Nanobody variants against a Paracoccaceae DUF1579 domain-containing protein

Target sequence: MALLATALPQTATAQGSHAGQWACQMTYTELDPWGNRTSGFVRDYMMAIYPDGRFEAQGSLAGAAGVHQFRSQGQWQAQGADMIASGPEQSSDPFQMPGMQFVFTGTLQADGSMSYRYEQADPSGRYLMIRTLYACQRRG

Starting nanobody (VHH) binder: EVQLQASGGGLVQAGGSLRLSCAASRSVSSLYYVGWYRQAPGKQRELVASIYINGIELYPDSVKGRFAISRDNAENTVYLQMNSLKPEDTAVYYCNTRRNGRDNFWGQGTQVTVSS

In silico complex, binder last:
């Protein structure tokens, strides 16, 4: 089991290497013991990361309730190649709870992309229960 | 199809601490989102802590620095540690998860009463 520590204090200002325009997909998948998808959703969005520590994102979320549009803006922080971002989310989803946030985790890769993978196995370690993938390509 | 049960509430003096527990019917590390909410009489339910599957924790300013959310996979439980409690924290506390981007699952609430 691997967890990304995301609440670390940050003293650095926003880094120029993360700044830019990004085309992103985030996929969340729940799996049964046989590897079949039982639940999940996909976000497809554009994200602007600014050197001053702000971000903006907008796009779609597709899940069991259909496709909904979302926007978010907030703050991002980096430690080396890793970054985290979060901010309030406005969504066309009528079931969105108050206070829900857009959240993002990504690591700059040598090929210029940004990505992050989280997987959780069952307690015995025999089969995968959860897969979460963030994948972004720079567009400007 | 996700069952949650909140516990650990009670009567505590102002300045004291309590730890609430939210036991889940499935692994807590597999839940995309767990939130703690509270509701005082005559008020709307408000978020006081949340933890996302990637480990990000979020708190409103009213509790930041006093409350801490955590997951314990061995106990299959999400905790809310509440410190420096004030009478204003008196409320019924609930835990919640959301599945599939849509479905909300709530536990039974647990009463927290902070006396001066």
């Amino acid at each position: 089991m691997a967890l990304l520590a995301t609440a670390l204090p940050q003293t650095a200002t926003a880094q120029g290497s993360h700044a830019g325009q990004w085309a992103c997909q985030m996929t969340y998948t729940e799996l049964d013991p046989w590897g079949n998808r039982t639940s999940g959703f996909v976000r497809d969005y554009m994200m602007a990361i600014y050197p001053d520590g702000r971000f903006e994102a907008q796009g779609s979320l597709a899940g069991a309730a259909g496709v909904h549009q979302f926007r978010s803006q907030g703050q991002w922080q980096a430690q080396g190649a890793d970054m985290i971002a979060s901010g309030p989310e406005q969504s066309s989803d009528p079931f969105q709870m108050p206070g829900m946030q857009f959240v993002f985790t990504g690591t700059l890769q040598a090929d210029g992309s940004m990505s992050y993978r989280y997987e959780q196995a069952d307690p015995s370690g025999r089969y995968l229960m959860i897969r979460t993938l963030y994948a972004c390509q720079r567009r400007g | 199809e996700v069952q949650l049960q909140a516990s650990g509430g009670g009567l505590v003096q102002a300045g004291g601490s309590l730890r609430l527990s939210c036991a889940a019917s499935r692994s807590v590390s597999s839940l995309y989102y767990v939130g703690w909410y509270r509701q005082a009489p005559g008020k709307q339910r408000e978020l006081v802590a949340s933890i996302y599957i990637n480990g990000i924790e979020l708190y409103p300013d009213s509790v930041k620095g006093r409350f801490a959310i955590s997951r314990d996979n061995a106990e299959n439980t999400v905790y809310l540690q509440m410190n420096s409690l004030k009478p204003e924290d008196t409320a019924v506390y609930y835990c919640n998860t959301r599945r599939n981007g849509r479905d909300n699952f709530w536990g039974q609430g647990t009463q927290v009463t902070v006396s001066s």

The site on this DUF1579 protein combined strands and loops. The target's strands presented nonpolar and aromatic side chains, including Met26, Tyr28, Phe41, Val103 and Tyr118, along with polar Glu30, Ser39 and Thr105. Its loops supplied Asp93, Phe95, Met97 and Met100. The starting binder met this surface with all three complementarity-determining regions (CDRs) and part of its framework. Residues were numbered sequentially along each chain, without an antibody scheme. All structures and binding outcomes were computed rather than measured.

Variant 1. Ile56 to Val in CDR2, binder against the target: a predicted regression from the starting design. Isoleucine had rested on target Val103, and with one methyl group fewer the binder could not be placed reliably. That left no new contacts to explain the loss. The starting design remained the current lead.

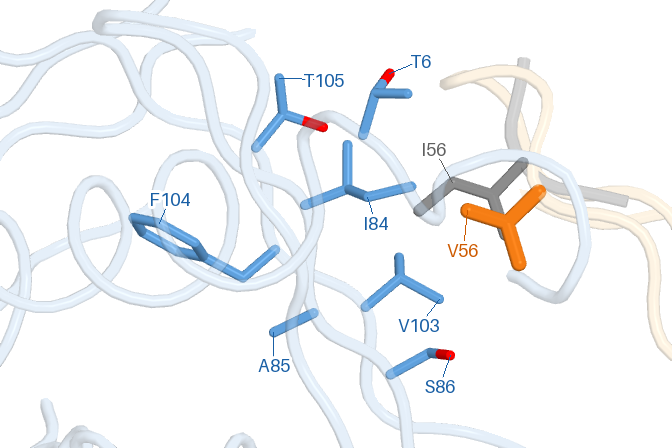
Binder Ile56 to Val near target Ser86, Val103 and Thr105, with the old side chain gray, the new one orange and target residues blue. These views use one predicted model apiece and draw its polar contacts as dashes; only those that persist from model to model count as bonds in the text.

Variant 2. Arg98 to Phe in CDR3 appeared detrimental to predicted binding. Arginine had formed a salt bridge with target Asp93, which a neutral ring cannot supply. The modelled complex was too uncertain to separate the loss of charge from a poor fit of the rigid ring, and the edit was dropped.

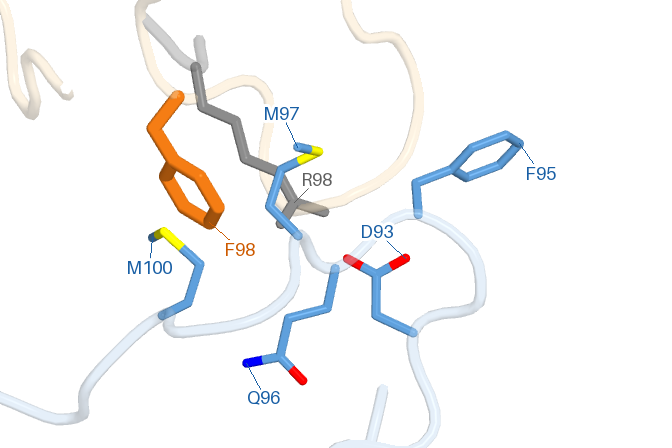
Binder Arg98 to Phe, overlaid on the earlier pose beside target Asp93, Phe95, Met97 and Met100.

Variant 3. Following Tyr32 to Phe in CDR1, Ile53 to Leu and Leu58 to Tyr in CDR2, and Arg98 to Leu in CDR3, the complex showed greatly improved predicted binding. Phe32, lacking the hydroxyl, kept target Met26, Tyr28 and Phe41 and added Val103 and Thr132. Leu53 stayed on target Tyr118 while exchanging Tyr28 for Thr132, and Tyr58 reached target Gly99 as well as Gln101. Leu98 gave up the salt bridge and lay against target Met100.

The binder also shifted: its Arg102 took over target Asp93 and its Arg26 reached target Met129, while its Asn104 left target Met97. Better nonpolar packing with the charge pairing preserved may explain the gain, but no single edit could be credited. All four were carried forward as the current lead.

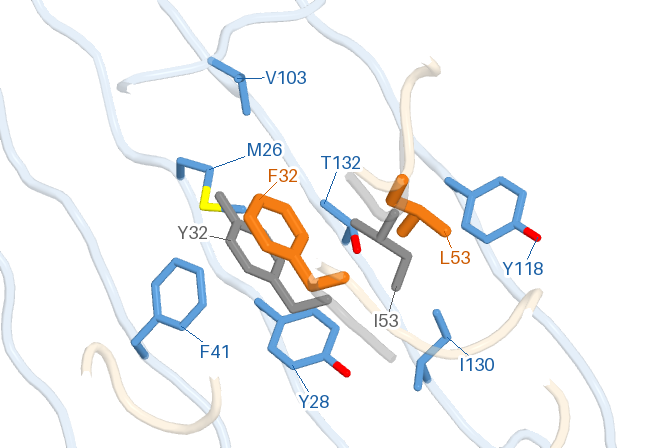
Binder Tyr32 to Phe and Ile53 to Leu among target Met26, Tyr28, Phe41, Val103, Tyr118 and Thr132.

Variant 4. Ile56 to Val in CDR2, now on the edited binder: a predicted improvement on the current lead. Both side chains touched target Ser86 and Val103, so the contacts did not explain the gain. The same edit had hurt in variant 1, suggesting that the preferred size depended on neighbouring residues or on how the binder sat. Val56 joined the current lead.

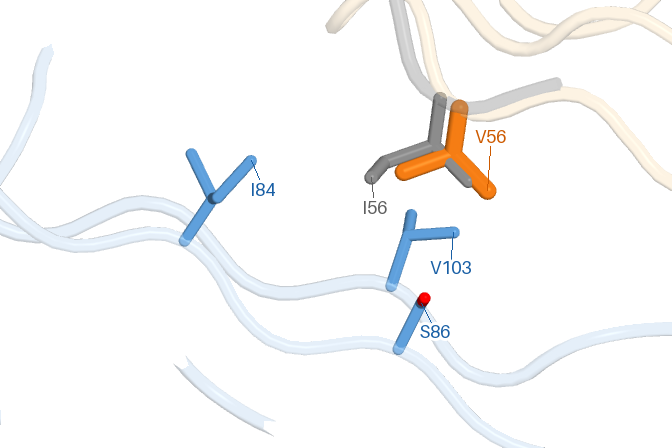
Binder Ile56 to Val beside target Ile84, Ser86 and Val103.

Variant 5. Tyr33 to His in CDR1 appeared inconsequential for predicted binding. The smaller, more polar ring still leaned on target Met100, and binder Asn100 picked up a contact with target Phe41. With no clear benefit, the current lead kept Tyr33.

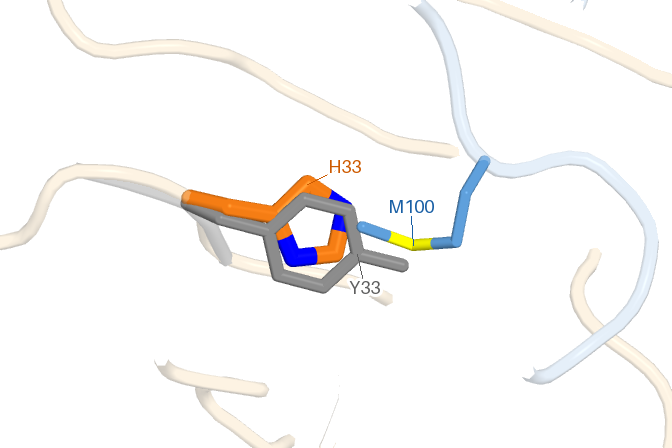
Binder Tyr33 to His next to target Met100.

Variant 6. Following Tyr33 to Gln, the complex showed essentially unchanged predicted binding. Glutamine lost the ring's contact with target Met100 and found no lasting partner. Together with the histidine result, this suggested that the contact contributed little. The edit was not kept.

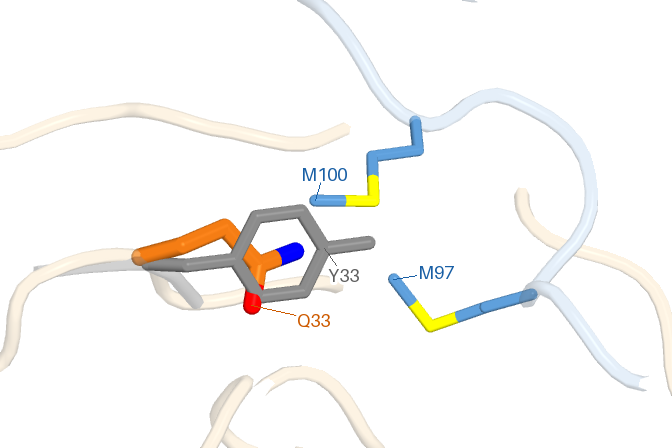
Binder Tyr33 to Gln with target Met97 and Met100.

Variant 7. Tyr52 to Ile in CDR2: a large predicted regression from the current lead. Tyrosine had hydrogen-bonded to the backbone of target Gln101 while lying against Gln101 and Val103. Isoleucine offers neither a flat ring nor a hydroxyl, and the variant had no dependable binding arrangement. Nonpolar character alone seemed insufficient here, and Tyr52 stayed.

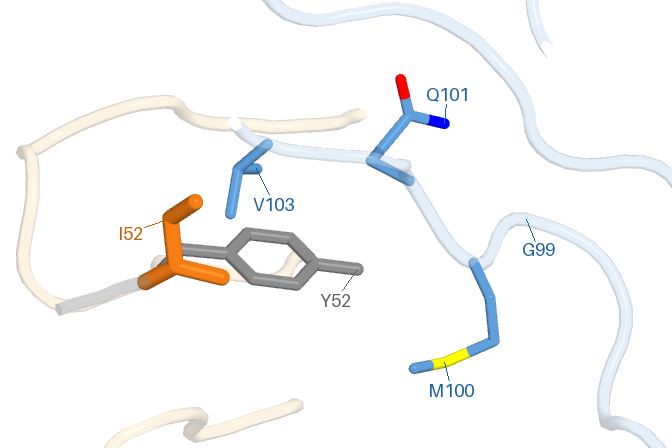
Binder Tyr52 to Ile, overlaid on the earlier pose near target Gly99, Met100, Gln101 and Val103.

Variant 8. Leu53 to Ile, Asn54 to Ile, Val56 to Ile and Tyr58 to Ile, all in CDR2, appeared highly detrimental to predicted binding. In the current lead, Asn54 hydrogen-bonded to target Thr105, and the others covered target Tyr118, Ser86, Val103, Gly99 and Gln101. The variant could not be positioned with confidence. Uniformly branched, nonpolar side chains probably suited this mixed surface poorly, though their separate effects were unresolved. None was kept.

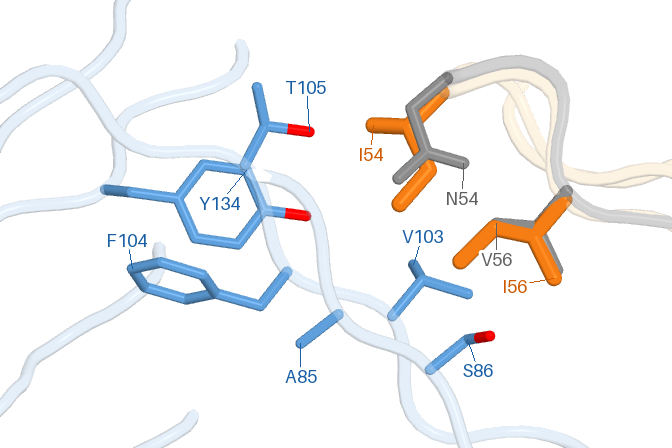
Binder Val56 to Ile and Asn54 to Ile, overlaid on the earlier pose near target Ser86, Val103 and Thr105.

Variant 9. Following Val56 to Arg in CDR2, the complex showed severely impaired predicted binding. Valine had sat against target Ser86 and Val103, whereas arginine yielded no trustworthy placement. A long, charged side chain was plausibly hard to accommodate where compact nonpolar ones had served. Val56 was retained.

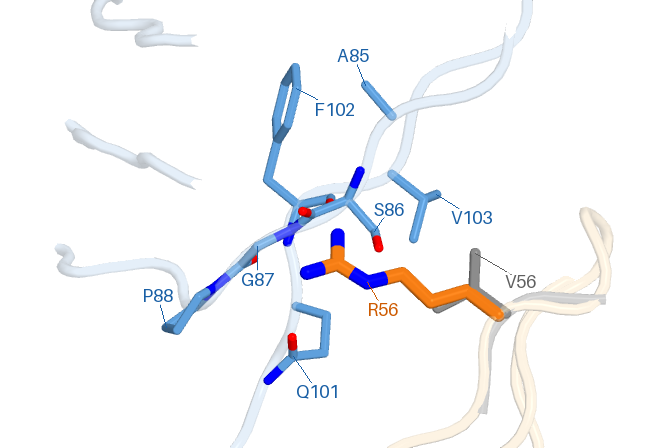
Binder Val56 to Arg, overlaid on the earlier pose near target Ser86, Pro88, Gln101 and Val103.

Variant 10. Ser27 to Val, Ser30 to Glu and Phe32 to Trp in CDR1, with Tyr52 to Ser in CDR2: a steep predicted regression from the current lead. Ser27 had only grazed target Met129, Ser30 had met target Gln120 and Ile130, and Phe32 had occupied the patch around target Phe41. No reliable complex emerged. Losing Tyr52 was a plausible cause given variant 7, but the bulkier indole or added charge could also have mattered. The set was discarded.

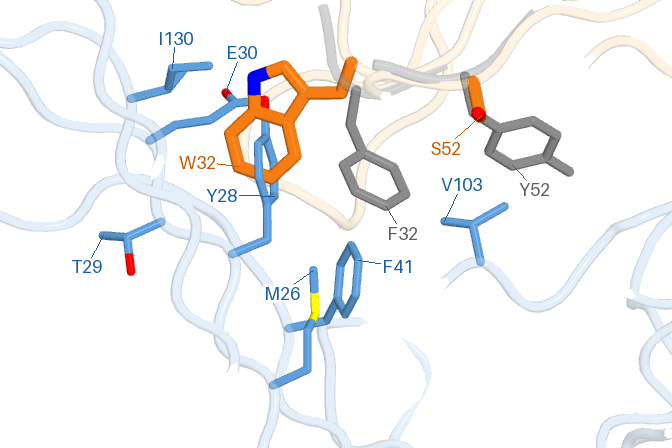
Binder Phe32 to Trp and Tyr52 to Ser, overlaid on the earlier pose near target Met26, Tyr28, Phe41 and Val103.

Variant 11. Asn54 to His in CDR2 appeared strongly detrimental to predicted binding. The hydrogen bond to target Thr105 gave way to ring contacts with target Ile84, Thr105 and Tyr116. Elsewhere, binder Phe32 lost target Val103, and binder framework Arg45 reached target Met97. The added contacts apparently could not replace a well-placed hydrogen bond and the packing lost with it. Asn54 stayed.

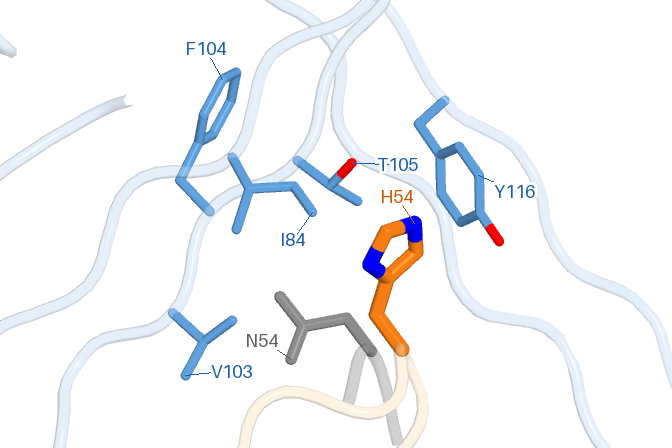
Binder Asn54 to His among target Ile84, Val103, Thr105 and Tyr116.

Variant 12. Following Tyr52 to Arg, Leu53 to Tyr and Asn54 to Arg in CDR2, plus Arg99 to Lys in CDR3, the complex showed much weaker predicted binding. The edits replaced the hydrogen-bond partners of target Gln101 and Thr105, the leucine on target Tyr118, and an arginine paired with target Glu30. The new geometry was unresolved. Lysine preserved the charge, so the bulkier, more positive CDR2 was the likelier cause, although this was not isolated. The current lead stood.

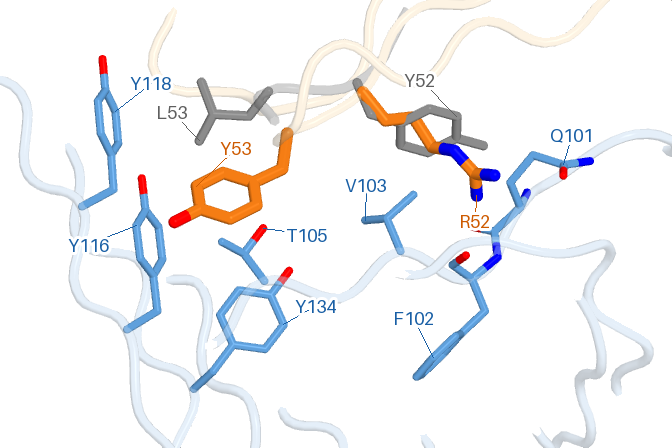
Binder Leu53 to Tyr and Tyr52 to Arg, overlaid on the earlier pose near target Gln101, Val103, Thr105 and Tyr118.

Variant 13. Arg102 to Met in CDR3: no appreciable predicted change from the current lead. Methionine kept target Phe95 but lost target Ala65 and the Asp93 salt bridge. Binder Arg99 gained a salt bridge to target Glu89 and a backbone hydrogen bond to target Met97, while nearing the like charge of target Arg43. Binder Ser29 lost its hydrogen bond to target Tyr118. These changes may have offset one another, and the edit was not adopted.

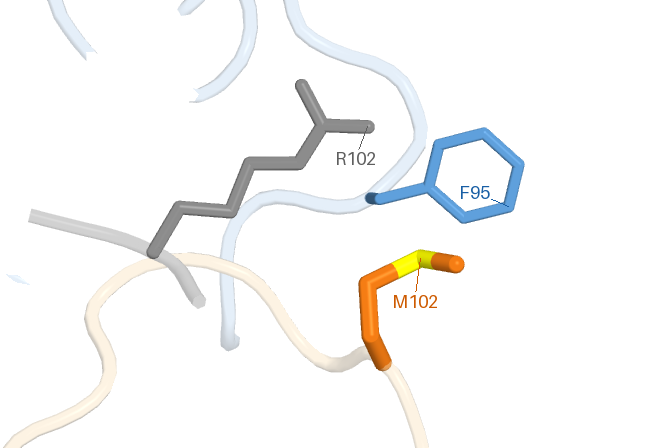
Binder Arg102 to Met beside target Phe95, with the old binder overlaid on the new pose.

Variant 14. Asn54 to Ile, Val56 to Ile and Tyr58 to Ile in CDR2, with Asn100 to Asp in CDR3, appeared very damaging to predicted binding. Binder Asn100 had hydrogen-bonded to target Ser39 and the Gly40 backbone and touched target Ala64. Aspartate lacks its amide donor, but the binder's placement was too uncertain to show the consequence. The three CDR2 edits were shared with variant 8, so the loss could not be assigned to Asp100. All were dropped.

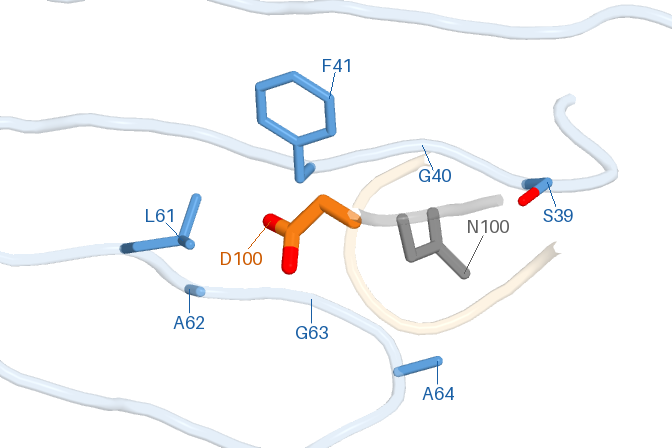
Binder Asn100 to Asp, overlaid on the earlier pose near target Ser39, Gly40, Phe41 and Ala64.

Variant 15. Following Phe32 to Tyr and Tyr33 to Gln in CDR1, with Leu53 to Ile and Tyr58 to Leu in CDR2, the complex showed greatly impaired predicted binding. Positions 32 and 53 kept their partners, while Gln33 lost target Met100 and Leu58 lost target Gly99. The binder shifted, bringing Leu98 onto target Met100 but breaking the Arg26 salt bridge to target Glu30 and the Asn54 hydrogen bond to target Thr105. Since Gln33 alone had been neutral, the three reversions to starting residues were the likelier cause as a group. None was kept.

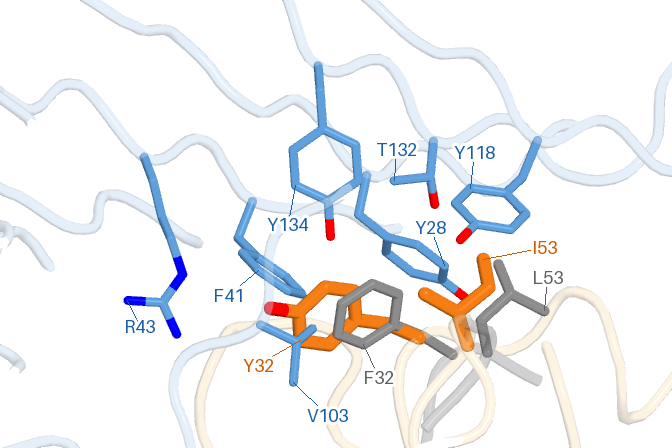
Binder Phe32 to Tyr and Leu53 to Ile among target Tyr28, Phe41, Val103 and Tyr118.

The best design overall was variant 4, carrying Tyr32 to Phe, Ile53 to Leu, Ile56 to Val, Leu58 to Tyr and Arg98 to Leu. It was predicted to bind far better than the start, with a confidently modelled interface.

Final sequence: EVQLQASGGGLVQAGGSLRLSCAASRSVSSLFYVGWYRQAPGKQRELVASIYLNGVEYYPDSVKGRFAISRDNAENTVYLQMNSLKPEDTAVYYCNTLRNGRDNFWGQGTQVTVSS

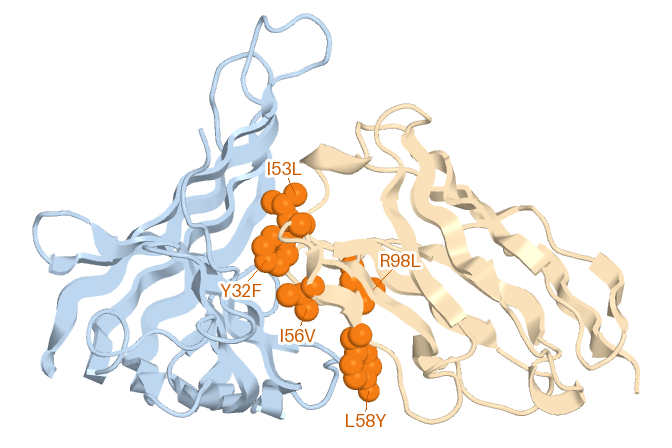
The whole final complex, with the target pale blue, the binder pale orange and side chains that differ from the start as orange spheres.

The predictions favored fitted nonpolar packing supported by specific polar contacts. Binder Phe32 lay on target Met26, Tyr28, Phe41 and Val103, Leu53 on target Tyr118, Tyr58 on target Gly99 and Gln101, and Leu98 on target Met97, though these four were supported only as a set. Single edits gave clearer evidence in CDR2, favoring tyrosine at 52 for the target Gln101 backbone, a small amide at 54 for target Thr105, and, in the final background, compact valine at 56. Binder Arg26 and Arg99 paired with target Glu30, and binder Asn100 with target Ser39 and Gly40, but none was tested alone. Binder positions 33 and 102 tolerated the substitutions tried.

The predictions disfavored isoleucine at binder position 52, histidine at 54, arginine at 56 and, in the starting background, phenylalanine at 98. They also argued against filling CDR2 with isoleucines or arginines, or trading its hydrogen bonds for extra contact.